Mutating an antibody Fv against a Prosthecochloris FeoC domain protein

We start with an antibody Fv whose VH and VL loops sit across strands, loops and helix residues of its target, the transcriptional regulator HTH-type FeoC domain-containing protein from Prosthecochloris. All the structures and binding effects here are computed predictions, and none is measured.

The starting design is: VH: EVQLVESGGGLVQPGGSLRLSCAASGFTFDDYEIHWVRQAPGKGLEWVAYIRVPNDEAYYADSVKGRFTISADTSKNTAYLQMNSLRAEDTAVYYCARDSPGLSPPVLGLDYWGQGTLVTVSS VL: DIQMTQSPSSLSASVGDRVTITCRASQSIWFMLAWYQQKPGKAPKLLIYSANNLQSGVPSRFSGSRSGTDFTLTISSLQPEDFATYYCQQIKYDEYTFGQGTKVEIK

The target sequence, possibly one domain of the protein, is: MTLSDIKQHLSANGPATMSGLCTTFKTTKDTIEPLLEQWIRKGRITQLQQEEHTCNSAGSCSCCNDHKEMKTWYAWRGNA

Computed backbone of the complex, before any changes:
Amino acid sequence: MTLSDIKQHLSANGPATMSGLCTTFKTTKDTIEPLLEQWIRKGRITQLQQEEHTCNSAGSCSCCNDHKEMKTWYAWRGNA
Amino acid sequence: EVQLVESGGGLVQPGGSLRLSCAASGFTFDDYEIHWVRQAPGKGLEWVAYIRVPNDEAYYADSVKGRFTISADTSKNTAYLQMNSLRAEDTAVYYCARDSPGLSPPVLGLDYWGQGTLVTVSS
Amino acid sequence: DIQMTQSPSSLSASVGDRVTITCRASQSIWFMLAWYQQKPGKAPKLLIYSANNLQSGVPSRFSGSRSGTDFTLTISSLQPEDFATYYCQQIKYDEYTFGQGTKVEIK
């Protein structure tokens, strides 16, 4: 995955968490984080704090009300 | 203490030029974005321009593009707005404000503002 | 160009009232919106960033919410110092567009 792939994904789909990006690009934090940092230094990716619903690791999940965690979201800022 | 102080406002004729200054203190100037926002008498807020100080990139509202230039001097912790070809509709109080950088944890919004400087463009 | 449509343009309310101000984006800005308060003769003051995060020092009676492209600022119990003009601003695109403002007046 390239810098341009990250730009296109965030521009089209909106903000994502680190775990969301790793799942999307089938990669690890260590691999994608340096690419995110390049966009952050250019001011085109910003970091936002927002809730993400998490489920307990029990066998079934009622996600809407189980847990709310503040997570860092990566967002594309500026015109595509 | 974070402070932003605007200066350079005054009376100018249409077609004239004026340079505004935004002197910053109390924070690492090189890490922030500096914005100019104006407010015509009795009107709402209008975003004018911003500069991303670390990489010297500037962005402008369509209403001022080609006439106004924003810049920064990191040695003086000061941003500038050069206003050329001024028109009556440019009459406003001009505020400078800072935006938090995209660093963790960012605050996306203009968290500190100056007190403003009045620009009057009149025959 | 992105438009931020703020409503109402003005409202009258009494101390203790629940006040709701809305702002609609003409296209998606996700949660990248800020709310400001401005009193006469003063610079604006940041209240809410990222749609629903309360800025430090802002009373807890202020809150923000988002549903799609519709954003809401709520004052749960209006106080005398809350009579002011309120602005939303989109921060997604490079043209950091403001709404037209909502003036909150004493009834």
């Amino acid at each position: 995955m390239t810098l341009s792939d990250i730009k296109q994904h965030l521009s089209a789909n909106g903000p994502a968490t680190m775990s969301g990006l790793c799942t999307t690009f089938k990669t690890t934090k260590d691999t994608i984080e340096p690419l995110l940092e390049q966009w952050i230094r250019k001011g085109r990716i910003t970091q936002l704090q927002q809730e993400e619903h998490t489920c307990n690791s029990a066998g079934s999940c009622s996600c809407c009300n189980d847990h709310k965690e503040m997570k860092t979201w990566y967002a594309w800022r500026g015109n595509a | 203490e974070v402070q932003l102080v605007e200066s350079g406002g005054g009376l100018v004729q249409p077609g004239g030029s004026l340079r505004l200054s935004c002197a910053a203190s109390g924070f690492t100037f090189d890490d922030y974005e500096i914005h100019w926002v104006r407010q015509a008498p009795g009107k709402g807020l209008e975003w004018v321009a911003y500069i991303r100080v670390p990489n010297d990139e500037a962005y402008y509202a369509d209403s001022v593009k080609g006439r106004f230039t924003i810049s920064a001097d990191t040695s003086k912790n000061t941003a500038y707005l050069q206003m050329n070809s001024l028109r009556a509709e440019d009459t406003a109080v001009y505020y400078c404000a800072r935006d938090s950088p995209g660093l963790s944890p960012p605050v996306l919004g203009l968290d500190y503002w100056g007190q403003g400087t009045l620009v009057t463009v009149s025959s | 160009d992105i438009q931020m449509t703020q409503s109402p343009s003005s409202l009258s309310a009494s101390v203790g009232d629940r006040v709701t101000i809305t702002c609609r984006a003409s296209q998606s800005i996700w949660f990248m919106l800020a709310w400001y308060q401005q009193k006469p003769g003063k610079a604006p003051k940041l209240l809410i960033y990222s749609a629903n995060n309360l800025q430090s020092g802002v009373p807890s009676r202020f809150s923000g919410s988002r549903s799609g492209t519709d954003f809401t600022l709520t004052i749960s119990s209006l106080q005398p110092e809350d009579f002011a003009t309120y602005y939303c601003q989109q921060i997604k695109y490079d043209e950091y567009t403001f709404g037209q403002g909502t003036k909150v007046e004493i009834k």

Numbering runs sequentially along each chain. VH Glu33 forms a salt bridge with target Arg77, and VL Asp94 forms another with target Arg44. VH Arg52 hydrogen-bonds to the target backbone at Ile40 and Arg41, while the third VH loop lies along the strand from Thr46 to Leu48. VL Phe31 rests against target Pro15, Leu48, Gln50 and Trp73, and the second VL loop gathers around Gln50.

Round one combines VH p.Glu33Lys with VL p.Phe31Trp, p.Ser50Ile and p.Tyr96Phe, and gives a far poorer predicted binder. It cannot be placed reliably, so we reason from the old contacts. Target Arg77 would lose both an acidic partner and a hydrogen-bonding hydroxyl, while two larger side chains would need room near Gln50. Any of these could contribute.

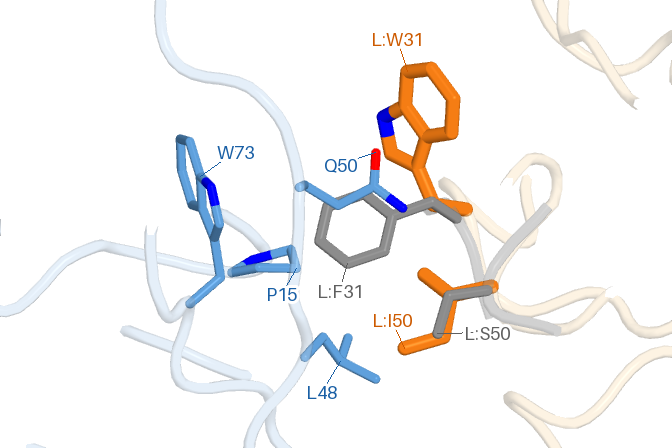
VL p.Phe31Trp and p.Ser50Ile laid onto the earlier pose, with old side chains gray, new ones orange, and target Pro15, Leu48, Gln50 and Trp73 blue. In every panel, a dashed line is a polar contact in that particular model; only those that persist from model to model count as bonds in the text.

Round two makes VL p.Asn52Ser and p.Asn53Leu. This is a better predicted binder, and both mutations carry forward. Serine keeps the hydrogen bond to target Gln50, while leucine trades its predecessor's bond for packing against Gln49 and Met70. A nonpolar side chain plausibly suits that methionine. VH Tyr50 also gains a hydrogen bond to target Arg77.

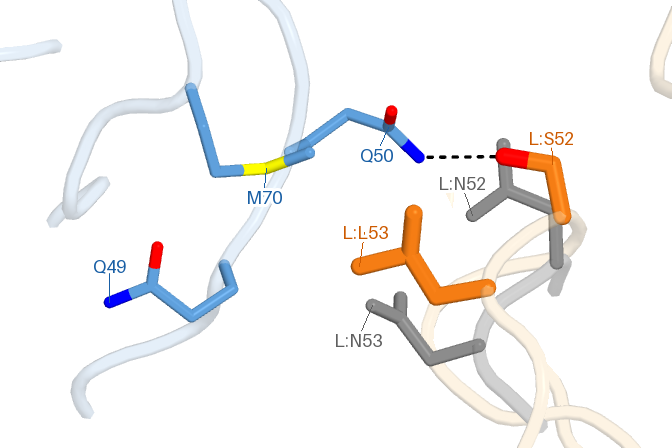
VL p.Asn53Leu and p.Asn52Ser beside target Gln49, Gln50 and Met70.

In round three, VL p.Trp30Tyr and p.Leu53Asn yield a poorer predicted binder than the best design so far. Tyrosine covers the same target loop as tryptophan, Asn13 to Pro15. Asparagine still meets target Met70, but bonds to the Gln49 backbone instead of packing against that residue. Losing nonpolar surface may be the cost.

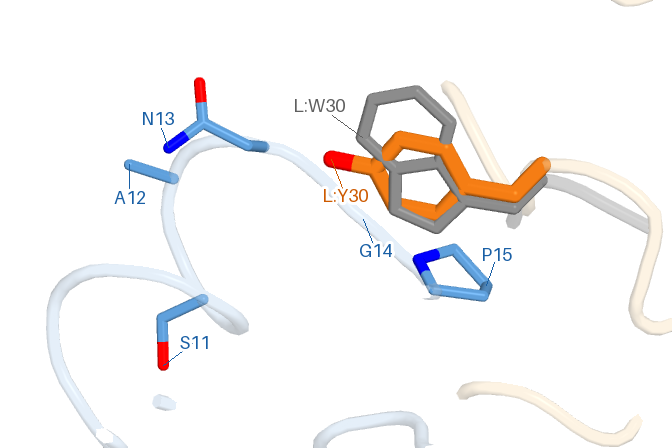
VL p.Trp30Tyr along target residues Ser11 to Pro15.

Round four pairs VH p.Gly102Glu with VL p.Phe31Leu, and the result is a poorer predicted binder. Glycine's backbone hydrogen bond to target Gln47 disappears, and glutamate lies against Ile40 instead. Of the phenylalanine's four target partners, leucine retains only Gln50, which suggests it is too small to span the patch.

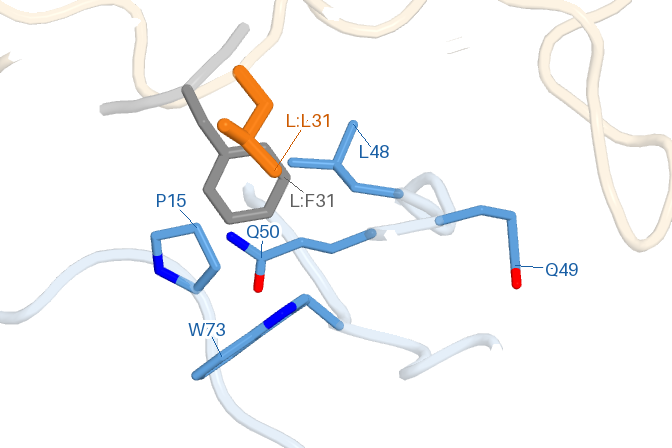
VL p.Phe31Leu among target Pro15, Leu48, Gln50 and Trp73.

Round five brings VH p.Leu103Val together with VL p.Phe31Leu, p.Ser50Leu and p.Leu53Tyr. We get a much poorer predicted binder, with no dependable pose. The old residues touch target Ile40, the Trp73 patch, the Gln49 backbone and Met70, respectively, so we cannot tell which disturbance matters most.

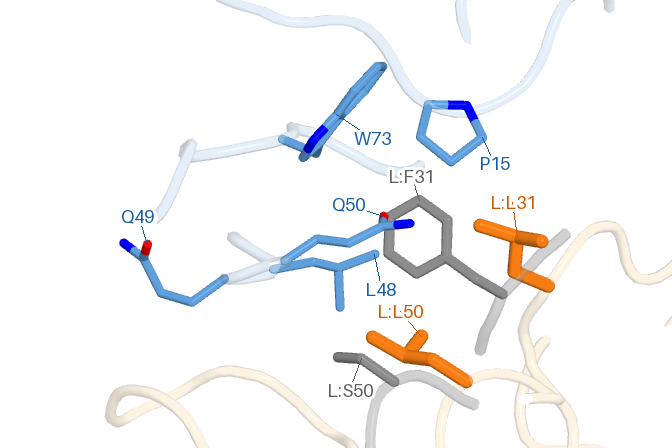
VL p.Phe31Leu and p.Ser50Leu near target Pro15, Leu48, Gln49, Gln50 and Trp73.

With VH p.Val107Leu and VL p.Met32Trp, round six produces a far poorer predicted binder. The valine pairs backbone to backbone with target Gln47, and the methionine fits against Leu48 and Ala75. A rigid indole may not fit where flexible methionine does, but the variant's placement is too uncertain to confirm this.

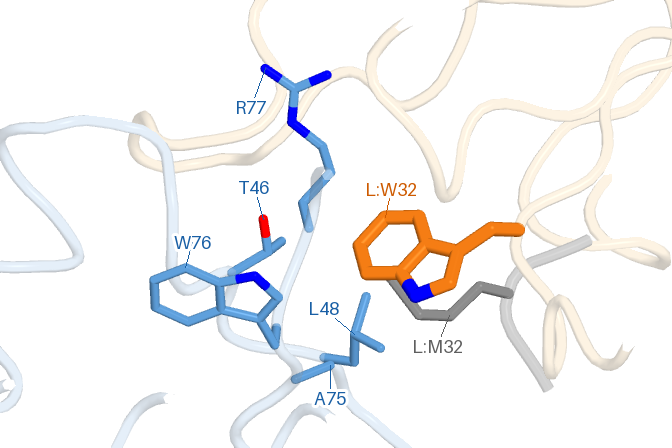
VL p.Met32Trp beside target Leu48, Ala75 and Arg77.

Round seven tries VH p.Gly102Thr and VL p.Leu53Asn, which make a poorer predicted binder. Threonine, like glutamate earlier, meets target Ile40 and loses the bond to Gln47, so glycine may permit a loop shape that side chains disfavor. Asparagine bonds to the target Gln49 backbone but gives up leucine's packing.

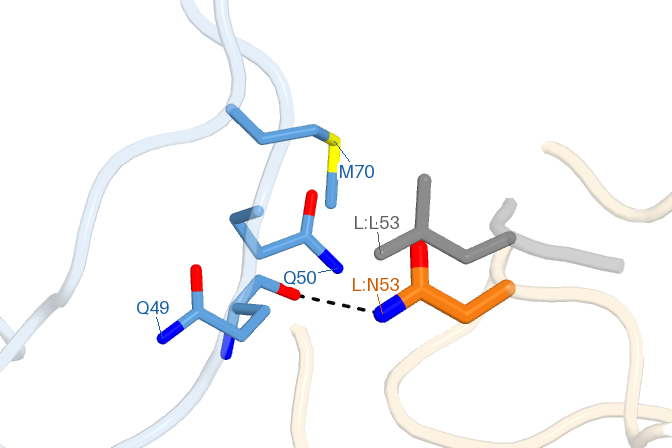
VL p.Leu53Asn near target Gln49, Gln50 and Met70.

Round eight introduces VH p.Pro54Tyr, p.Glu57Asp and p.Pro105Tyr, plus VL p.Trp30Tyr. A better predicted binder emerges, and all four are kept. Neither proline has a steady target contact, whereas VH Tyr54 packs against target Arg41 and VH Tyr105 grazes Gln47. VH Asp57, like the glutamate, only brushes target Lys42. VL Tyr30 keeps its loop packing and adds a hydrogen bond to the target Gly14 backbone. These gains may offset VH Arg52 losing its bonds to target Ile40 and Arg41, though no single mutation can take the credit.

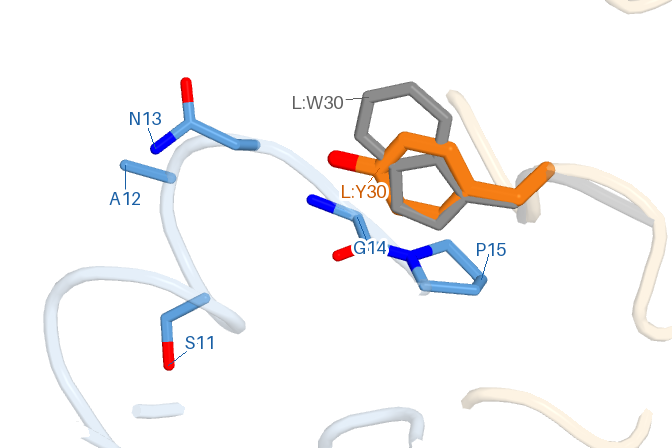
VL p.Trp30Tyr beside target Asn13, Gly14 and Pro15.

In round nine we have VH p.Tyr50Phe and p.Tyr105Ala with VL p.Tyr49Met and p.Ser52Asp, a far poorer predicted binder than the best design so far. The three tyrosines make only light contact with target Arg77, Gln47 and Gln49, and the serine bonds to Gln50. No reliable pose emerges, and those modest contacts do not explain so large a drop.

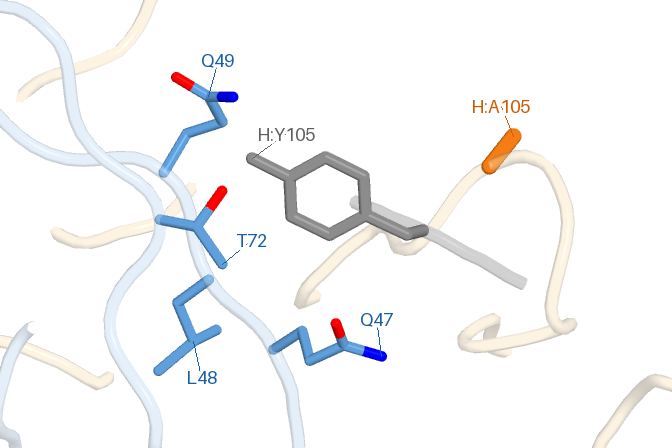
VH p.Tyr105Ala laid onto the earlier pose, near target Gln47, Leu48, Gln49 and Thr72.

Round ten combines VH p.Tyr54Leu with VL p.Ser50Asn, p.Tyr93Trp and p.Tyr96Arg. This variant is a poorer predicted binder. VL positions 50 and 93 keep their contacts, while the leucine only skims target Arg41. VL Arg96 replaces a hydrogen bond to target Arg77 with a nearby positive charge, making repulsion a reasonable suspect.

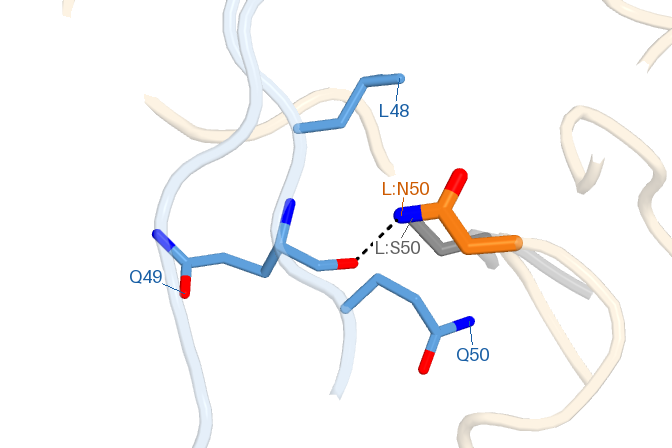
VL p.Ser50Asn beside target Leu48, Gln49 and Gln50.

Round eleven, VH p.Tyr59Ser with p.Tyr105Phe, also gives a poorer predicted binder. The tyrosines' faint contacts with target Arg44 and Gln47 vanish. VL Asp94 loses its salt bridge to Arg44 as well, so part of the cost may be indirect.

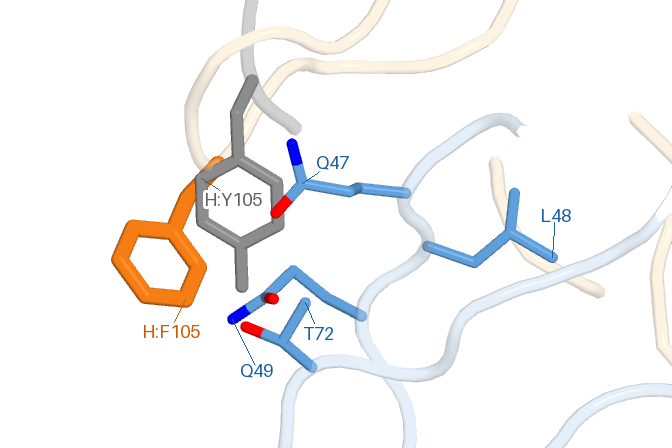
VH p.Tyr105Phe near target Gln47, Leu48, Gln49 and Thr72.

For round twelve, the mutations are VH p.Arg52Tyr and VL p.Ser50Ala, p.Lys92Asn and p.Tyr93Asn. They leave a much poorer predicted binder that cannot be positioned with confidence. The first three old residues bond to the target backbone at Gly43, Gln49, Trp76 and Gly78, and the tyrosine covers Gly78 and Asn79. Perhaps too many anchors go at once.

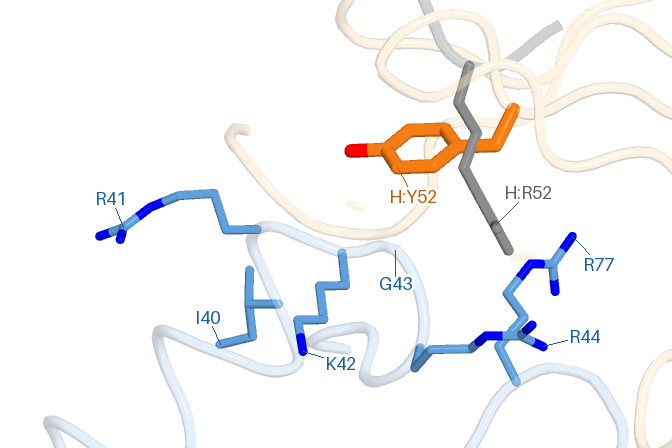
VH p.Arg52Tyr beside target Ile40 to Arg44 and Arg77.

Round thirteen joins VH p.Asn55Phe to VL p.Ile91His, p.Tyr93Phe and p.Tyr96Arg, and the outcome is a far poorer predicted binder. VH Phe55 exchanges a bond to the target Lys42 backbone for packing along Arg41 to Gly43. In VL, His91 only brushes target Arg77, Phe93 loosens from Gly78 and Asn79, and Arg96 again puts positive charge near Arg77. Neighboring VL Lys92 loses hydrogen bonds and VL Asp94 its bridge to target Arg44, suggesting that the loop is unsettled.

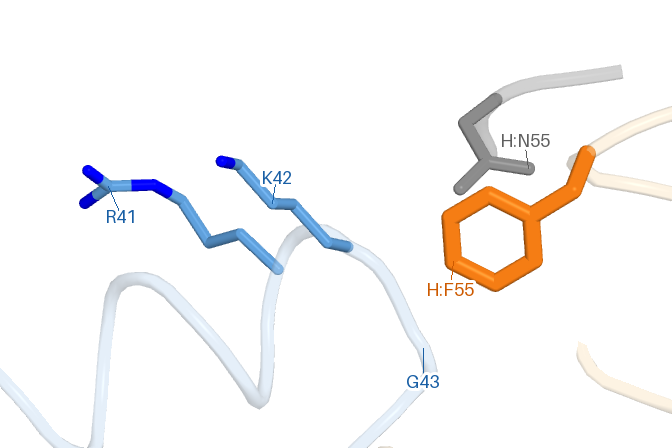
VH p.Asn55Phe beside target Arg41, Lys42 and Gly43.

Round fourteen pairs VH p.Tyr54Leu with VL p.Tyr96Gly. The pair makes a better predicted binder and becomes the best design so far. Leucine maintains the packing against target Arg41. Glycine gives up the hydrogen bond to target Arg77, but VH Tyr50 now packs against that arginine, and VH Arg52 regains its bonds to the target Ile40 and Arg41 backbone. Smaller side chains may let these neighbors settle.

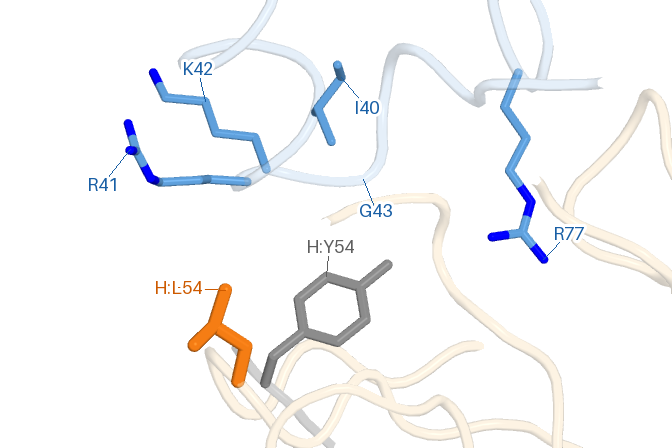
VH p.Tyr54Leu near target Ile40 to Gly43 and Arg77.

From VH p.Leu54Ala and VL p.Phe31Tyr, round fifteen gets a far poorer predicted binder. Alanine has no steady hold on target Arg41, and tyrosine keeps only Gln50 of the phenylalanine's four partners. The added hydroxyl may be hard to accommodate in this largely nonpolar patch, though the two effects are not separated.

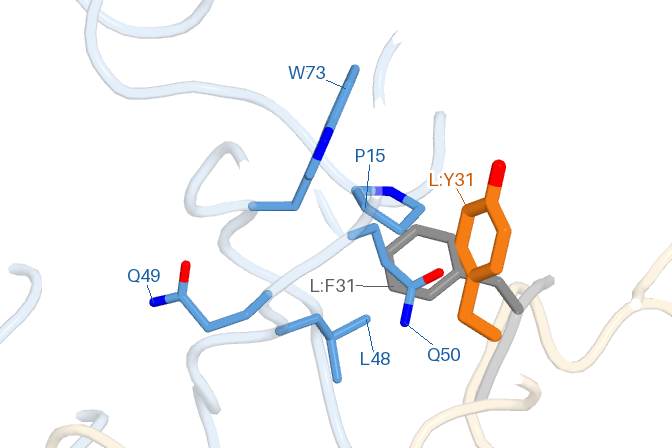
VL p.Phe31Tyr among target Pro15, Leu48, Gln50 and Trp73.

Round sixteen makes VH p.Leu103Phe and VL p.Ile91Leu, and we have a much poorer predicted binder. VH Phe103 still meets target Arg41, but loses Ile40 and the backbone bond to Gln47. VH Val107 loses its Gln47 bond too, as though the larger ring displaces the loop. At VL position 91, light contact with target Leu48 and Arg77 shrinks to Arg77 alone.

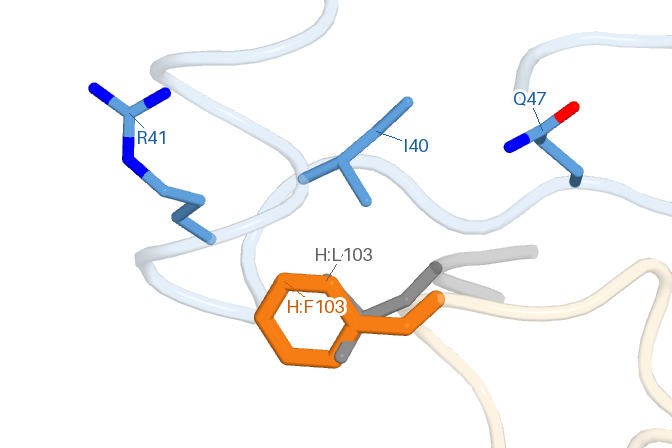
VH p.Leu103Phe beside target Ile40, Arg41 and Gln47.

The overall best design comes from round fourteen, and it is a far better predicted binder than the start, with a confidently modelled interface. It carries VH p.Pro54Leu, p.Glu57Asp and p.Pro105Tyr, and VL p.Trp30Tyr, p.Asn52Ser, p.Asn53Leu and p.Tyr96Gly.

Its sequence is: VH: EVQLVESGGGLVQPGGSLRLSCAASGFTFDDYEIHWVRQAPGKGLEWVAYIRVLNDDAYYADSVKGRFTISADTSKNTAYLQMNSLRAEDTAVYYCARDSPGLSYPVLGLDYWGQGTLVTVSS VL: DIQMTQSPSSLSASVGDRVTITCRASQSIYFMLAWYQQKPGKAPKLLIYSASLLQSGVPSRFSGSRSGTDFTLTISSLQPEDFATYYCQQIKYDEGTFGQGTKVEIK

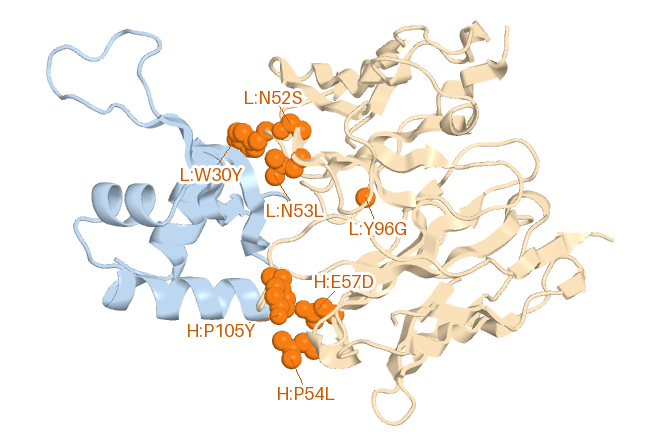
The final complex, with the target pale blue, the binder pale orange, and side chains that differ from the start as orange spheres.

So what does this target want? Around target Pro15, Leu48, Met70 and Trp73, the predictions favor well-fitted nonpolar side chains: VL Phe31, Met32 and Leu53. Beside them, small polar VL Ser50 and Ser52 supply hydrogen bonds. Leucines at VH 54 and 103 cover the target helix around Arg41, and VH Gly102, Leu103 and Val107 offer backbone bonds to target Gln47. Target Arg44 and Arg77 take acidic partners, VH Glu33 and VL Asp94, supported by VH Tyr50 and Tyr59, while VH Arg52 and VL Lys92 hold the target backbone.

The predictions disfavor adding positive charge near target Arg77, replacing VL Phe31 or VH Gly102, and putting bulky rings at VL 32 or VH 103. Because every round changes several residues, each of these preferences remains an inference from combinations.